Q: What surface does this nanobody cover on its target, an ABM domain-containing protein from Streptomycetaceae?

Target: MSKTLFAQFTAREGAQDEVARLLRDYAARVREENGNLLFDVYTKASQPRSYWIFEVYEDEAAFQRHLKAPHGGPFNAALGPLIEEHASRLTFLDPVDLTSLAPMA

Starting binder: EVQLVESGGGVVQPGGSLRLSCAASGFTFSKAAMYWYRQAAGIERELIASITSDGSTKYADSVKGRFTISRDNSENTMYLQMNSLRAEDTGLYYCVKFEVVDIGGTLYLVDDHWGQGTLVTVSS

A model of the two together, with the target as the first chain:
């Protein structure tokens, strides 16, 4: 079962370039992890300091390796002072199987 | 059950002040970070202020210097003092709490809880 989530945070005004640099380096490391299938970084079109990161891991074990990876702690420690939240906000998602819906009676 | 109840909204003239309150129950308030969001008509919800359990604060640039977030852990209540109000401050103000997980010494915010909101109208 794949592990799918959004991570969200808002860069402080004036911190956008530093956040982007941290994310570039972090994303490169996450994409090298065994079992990371996707790590895509976006900002909201209406709110360019609002970051949304779409992450997909092969399974729960791959996600647990990601959480324990040595590059995560340093990234989150550097990120904290640069964002308006106190921590990254995670939203876990379940896939919807649209091909298994019952036919209309 | 987590409950968040905002109060203190109303109608005020530009340059005026309001103090919002958020009464909290159903969790250990003194250990939770608390958040104020606002939503103007036709606009997405916006984080405007936050306060950690130990009292550290952060503000959106749009309100910095005009708004002050605070907490009273003995009363399980968070406050937002809003001074020098402007027309663009008009909106619905929400108190928000996230569930927190600690993973390898790193905290993450999960599962959000929202109050019903309290309306602030700034008009001349």
């Amino acid at each position: 079962m794949s592990k799918t989530l959004f991570a969200q945070f808002t860069a402080r005004e004036g911190a956008q370039d530093e956040v982007a640099r941290l994310l570039r380096d972090y994303a490169a490391r996450v994409r090298e992890e065994n079992g990371n299938l996707l790590f895509d970084v976006y900002t909201k079109a209406s709110q360019p300091r609002s970051y949304w990161i779409f992450e997909v891991y092969e399974d729960e074990a791959a996600f647990q390796r990601h959480l324990k990876a040595p590059h995560g702690g340093p990234f989150n420690a550097a990120l904290g002072p640069l964002i308006e939240e106190h921590a990254s906000r995670l939203t876990f998602l379940d896939p919807v199987d649209l091909t298994s819906l019952a036919p209309m009676a | 059950e987590v409950q968040l109840v905002e109060s203190g909204g109303g109608v005020v003239q530009p340059g005026g002040s309001l103090r919002l309150s958020c009464a909290a129950s159903g969790f250990t308030f003194s250990k939770a970070a608390m958040y104020w969001y606002r939503q103007a008509a036709g606009i997405e919800r916006e984080l405007i202020a936050s306060i950690t359990s130990d009292g550290s604060t952060k503000y959106a640039d749009s309100v910095k210097g005009r708004f002050t977030i605070s907490r009273d852990n003995s009363e399980n209540t968070m406050y937002l003092q809003m001074n020098s109000l402007r027309a663009e401050d008009t909106g619905l103000y929400y108190c928000v709490k996230f569930e927190v997980v600690d993973i390898g010494g790193t905290l993450y915010l999960v599962d959000d809880h929202w109050g019903q909101g309290t309306l602030v109208t700034v008009s001349s």

A: It covers the target's loop from Ile83 to Ser88, the following strand at Arg89 and Leu90, and helical residues including Leu67 and Asn76. Numbering is sequential along each chain. All structures and binding effects here are computed, not measured.

Q: Call the best design so far the template. In the binder's CDR3, Ile103 touches target Leu67, while Leu109 lies against target Ala87 and Arg89 and pairs its backbone with Ser88 and Leu90. Rate I103V with L109M: helps, hurts, or neutral?

A: It hurts, by prediction. Those contacts persist and Met109 adds target Glu85, so the contacts leave the drop unexplained.

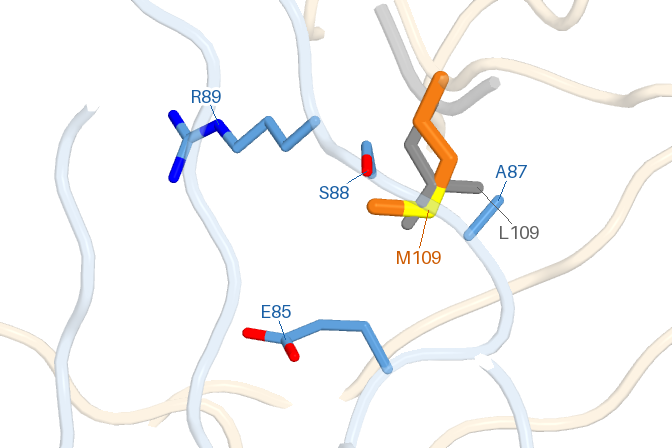
L109M is shown with target Glu85, Ala87, Ser88 and Arg89, the old side chain gray, the new one orange and the target's residues blue. Throughout, dashed lines are the polar contacts of just the one model drawn; the text counts only contacts that most of the models share.

Q: Ser56 in CDR2 only grazes target His86. Does S56H improve recognition of the target?

A: No, predicted recognition worsens. The variant cannot be placed reliably, so the cause is unclear.

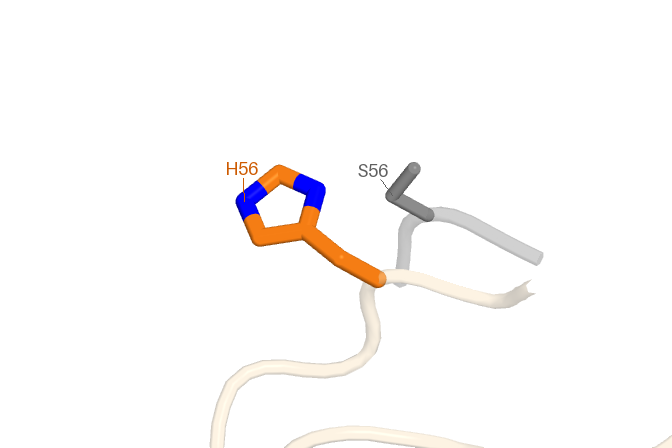
S56H is shown, with no target residue near enough to draw.

Q: Asp111 in CDR3 brushes target Leu90. Does D111I improve binding, or is it a liability?

A: It's a large predicted liability, with no dependable binding geometry. Aspartate may support the loop's shape despite its faint contact.

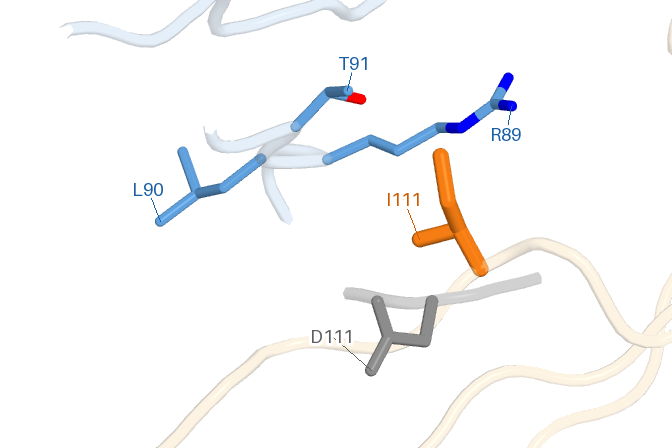
D111I is overlaid on the template's pose beside target Arg89, Leu90 and Thr91.

Q: How does D111K rate, reversing the charge of that same residue near target Leu90?

A: It hurts predicted binding badly, and the pose is uncertain. Since hydrophobic and positive replacements both suffer, aspartate's charge or compactness may matter.

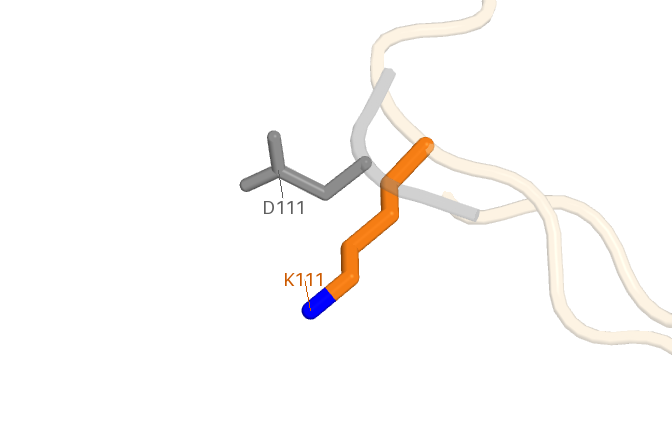
D111K is shown, with no target residue in drawing range.

Q: Tyr108 in CDR3 hydrogen-bonds to target Asn76 and rests on Ser88 and Leu90. Does Y108D improve recognition?

A: No, computed recognition is far worse. No trustworthy pose emerges, but a small, charged side chain probably cannot replace a ring lying against leucine.

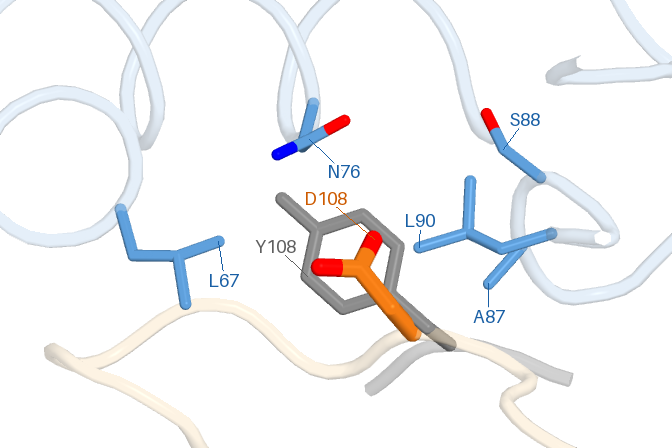
Y108D is shown among target Leu67, Asn76, Ala87, Ser88 and Leu90.

Q: Y108L offers those target residues a hydrophobic side chain instead. Improvement or liability?

A: A predicted liability, though milder than aspartate. Its contacts are unresolved; leucine may preserve some packing, but lacks tyrosine's flat ring and reach.

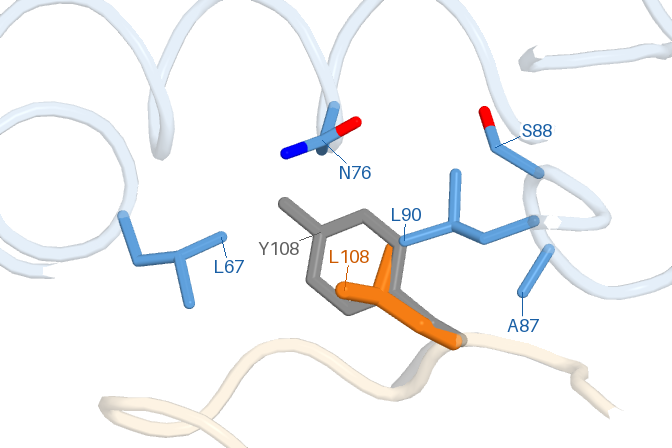
Y108L is shown among target Leu67, Asn76, Ala87, Ser88 and Leu90.

Q: Thr52 in CDR2 touches target His86, and Phe98 in CDR3 lies against target Arg89. Does T52E with F98N help, hurt, or do neither?

A: It is predicted to hurt, and the binder's placement is unsure. Adding charge beside the histidine or removing a ring from the arginine could each be responsible.

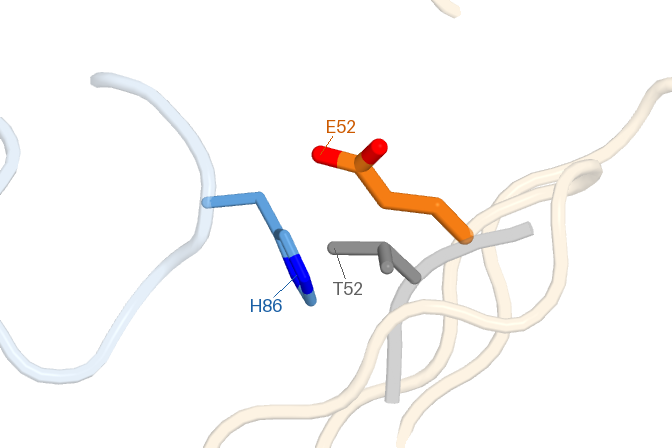
T52E is shown beside target His86.

Q: Ser50 in CDR2 hydrogen-bonds to target His86. The binder's Phe98 and Asp112 meet target Arg89 through packing and a salt bridge, respectively. Do S50L, F98A and D112S together improve recognition?

A: No, predicted recognition falls steeply, leaving no reliable pose. The swaps remove groups serving both target residues, a likely cause, though no single swap can be blamed.

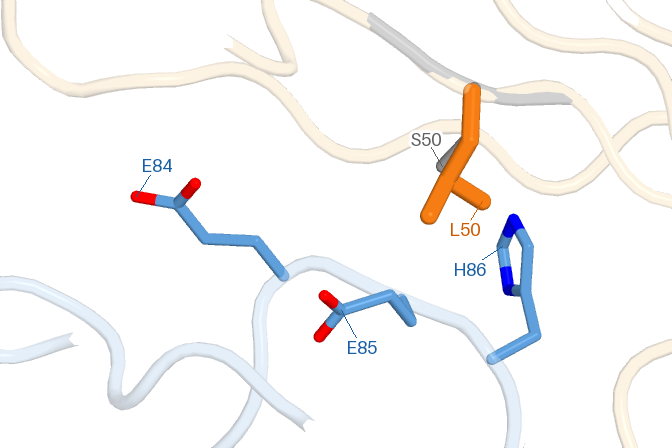
S50L is overlaid on the template's pose near target Glu84, Glu85 and His86.

Q: Lys58 in CDR2 hydrogen-bonds to the target backbone at Gly80, Ile83 and Glu85, and touches Glu84 and His86. Does K58Q improve binding, or is it a liability?

A: Neither; it's about neutral in the predictions, so the starting design remains the template. Gln58 gives up those backbone bonds but touches target Arg12, Glu84 and His86, and a new hydrogen bond to His86 may compensate.

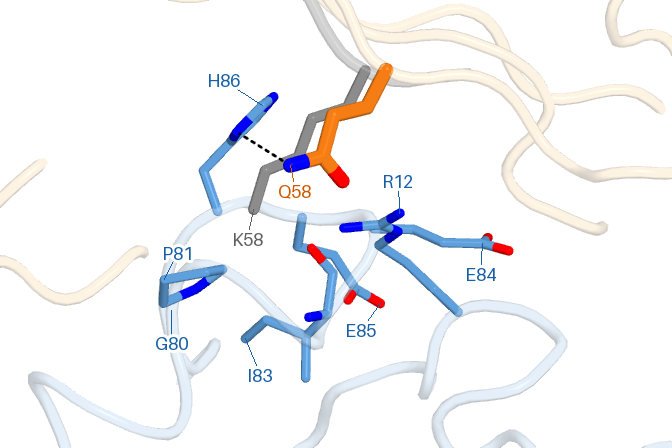
K58Q is shown with target Arg12, Gly80, Pro81 and Ile83 through His86.

Q: Rate T52I, which changes only the binder's threonine against target His86.

A: It helps predicted binding greatly and becomes the template. Ile52 still meets His86, and its larger nonpolar surface probably covers the ring better. Elsewhere, binder Tyr35 trades packing on that histidine for a hydrogen bond to its backbone, and binder Asp61 gains a salt bridge with target Arg12.

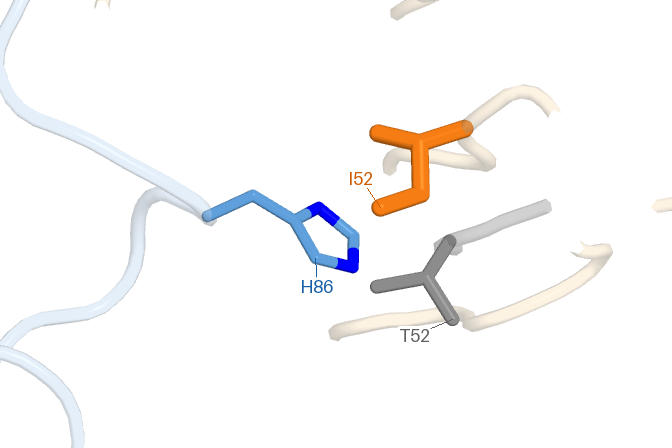
T52I is shown beside target His86.

Q: In CDR3, Val100 has no lasting target contact and Ile103 touches target Leu67. Does V100E with I103V improve recognition?

A: Yes, modelled recognition improves, and both swaps join the template. Val103 keeps the Leu67 contact, while Glu100 finds no regular partner. Binder Tyr37 gains a hydrogen bond to target Arg89 as binder Asp112 loses its salt bridge there, and binder Leu107 meets target Ala87. The benefit may be indirect and belongs to the pair.

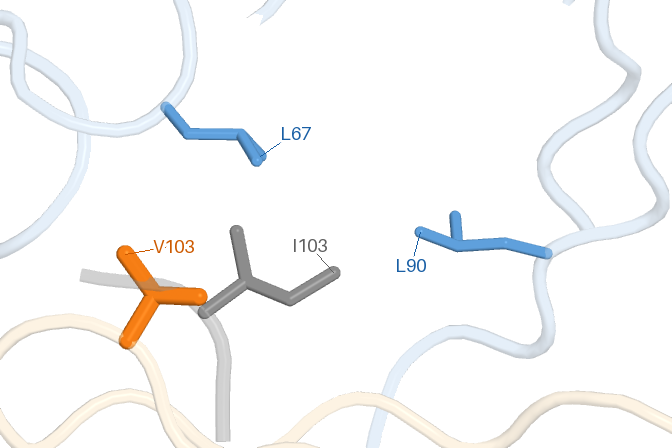
I103V is shown with target Leu67 and Leu90.

Q: Thr106 in CDR3 rests on target Asn76. Is T106I an improvement or a liability?

A: Neither; predicted binding is about the same, and the template stays. Ile106 adds target Gly72 and Gly73, but hydrogen bonds from binder Tyr108 to target Asn76 and binder Tyr37 to target Arg89 disappear. Gains and losses may cancel.

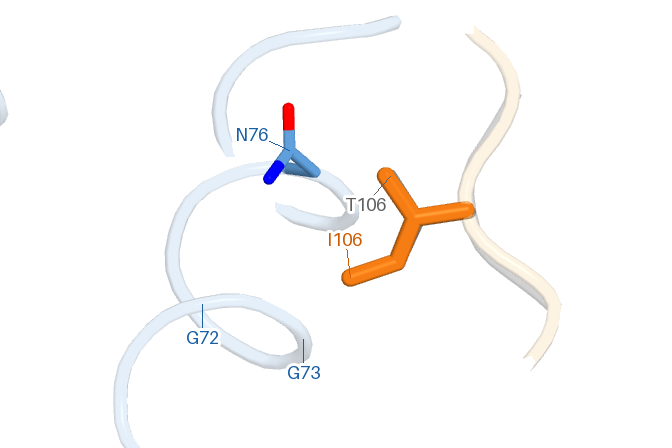
T106I is shown with target Gly72, Gly73 and Asn76.

Q: Binder Lys58 still bonds to the target backbone, near the like-charged target Arg12. Binder Tyr108 now touches target Leu67 and Leu90 while bonding to Asn76. Rate K58R with Y108F.

A: Roughly neutral by prediction, so neither is kept. Arg58 preserves the backbone bonds, and Phe108 lies against target Asn76 and Leu90 without the hydrogen bond. The ring may matter more than the hydroxyl, although paired swaps can mask each other.

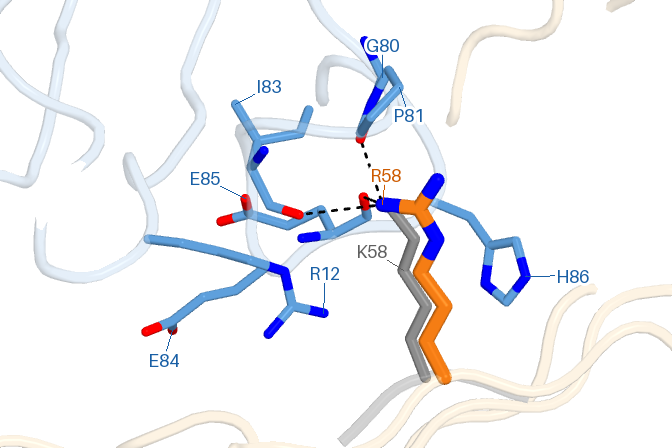
K58R is shown with target Arg12, Gly80, Pro81 and Ile83 through His86.

Q: The binder's Ile52 and Lys58 both touch target His86. Does I52N with K58R improve recognition?

A: No, predicted recognition worsens sharply. Asn52 still touches His86, and Arg58 bonds to that histidine while losing the target's Ile83 backbone. Binder Tyr35, Tyr37 and Glu44 also lose hydrogen bonds. Since arginine is tolerated in the previous variant, the polar Asn52 is the likelier cause, though it is not tested alone.

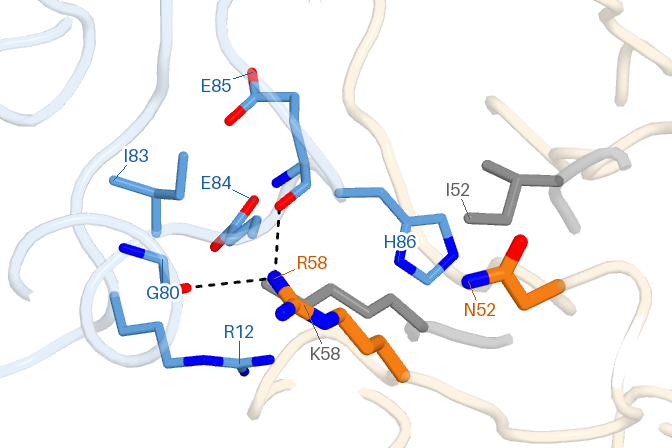
K58R and I52N are shown with target Arg12, Gly80 and Ile83 through His86.

Q: Tyr35 in CDR1 bonds to the backbone of target His86. In CDR3, Asp102 has no consistent target partner and Val103 touches target Leu67. Do Y35E, D102N and V103L improve binding, or are they a liability?

A: They improve predicted binding, and all enter the template. Leu103 reaches target Phe92 as well as Leu67, while Glu35 and Asn102 make no stable target contact. Binder Tyr108 exchanges target Leu67 for Ser88. Fuller hydrophobic packing by Leu103 is a plausible reason, but the swaps are not separated.

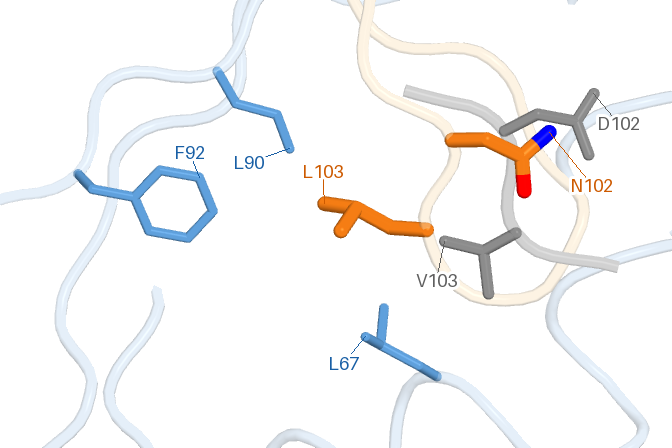
V103L and D102N are shown with target Leu67, Leu90 and Phe92.

Q: Binder Ser50 bonds to target His86, and binder Tyr108 engages target Asn76, Ser88 and Leu90. Rate S50D with Y108A.

A: It hurts in the predictions. Asp50 keeps a bond to His86 and adds one to its backbone, but Ala108 retains only Leu90. Losing the ring probably outweighs any gain, though aspartate could carry its own cost.

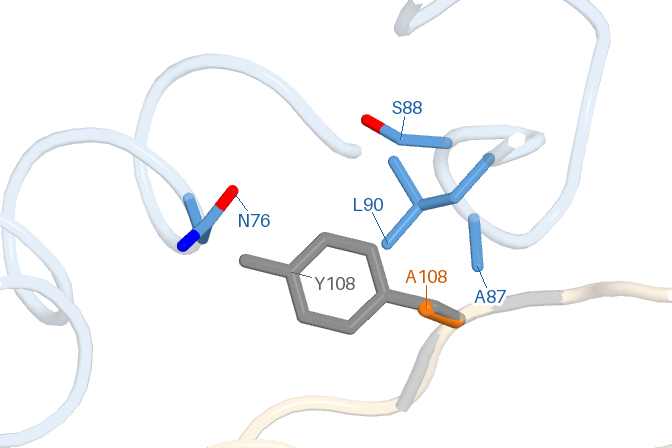
Y108A is shown with target Asn76, Ala87, Ser88 and Leu90.

Q: The binder's Ser56 skims target His86, its Leu103 spans target Leu67 and Phe92, and its Thr106 touches target Asn76. Do S56R, L103I and T106S improve recognition?

A: No, recognition is expected to worsen. Arg56 hardly meets the histidine, Ser106 adds a hydrogen bond to Asn76, and Ile103 loses Phe92. That lost packing may contribute, but so may the bulkier residue at binder position 56, where histidine also fares worse.

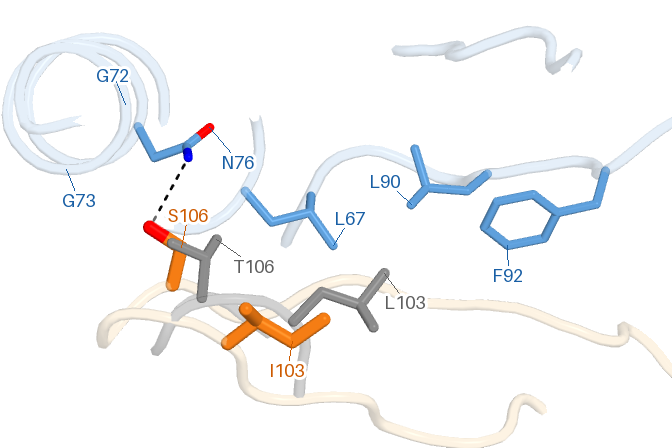
L103I and T106S are shown with target Leu67, Gly72, Gly73, Asn76, Leu90 and Phe92.

Q: Which design ranks best overall?

A: The one carrying Y35E, T52I, V100E, D102N and I103L relative to the start. Its predicted binding is far better, and its interface is modelled with confidence.

Its sequence: EVQLVESGGGVVQPGGSLRLSCAASGFTFSKAAMEWYRQAAGIERELIASIISDGSTKYADSVKGRFTISRDNSENTMYLQMNSLRAEDTGLYYCVKFEEVNLGGTLYLVDDHWGQGTLVTVSS

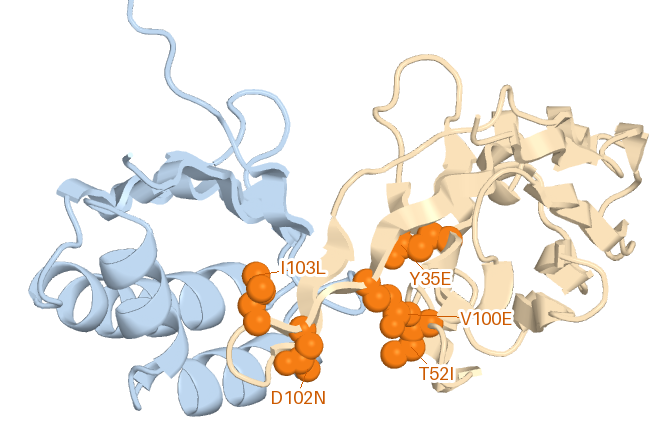
The final complex is shown with the target pale blue, the binder pale orange and the side chains that differ from the start as orange spheres.

Q: What does this target want from a binder?

A: Around target His86, the predictions favor a hydrophobic Ile52, the clearest single gain, alongside a hydrogen-bonding Ser50. Binder position 58 suits a long hydrogen-bond donor such as lysine or glutamine.

In CDR3, they favor an aromatic ring at 108 against target Leu90 and, less certainly, leucine at 103 against target Leu67 and Phe92. The best design also pairs the backbone of its Leu109 with target Ser88 and Leu90, and meets target Arg89 with aromatic Phe98 and acidic Asp112. Its framework Glu44 and Asp61 form salt bridges with target Lys44 and Arg12, respectively.

On the binder, the predictions argue against losing the ring at 108 or replacing Asp111 with isoleucine or lysine. More tentatively, they disfavor bulky residues at 56, glutamate or asparagine at 52, and stripping away the partners of target Arg89.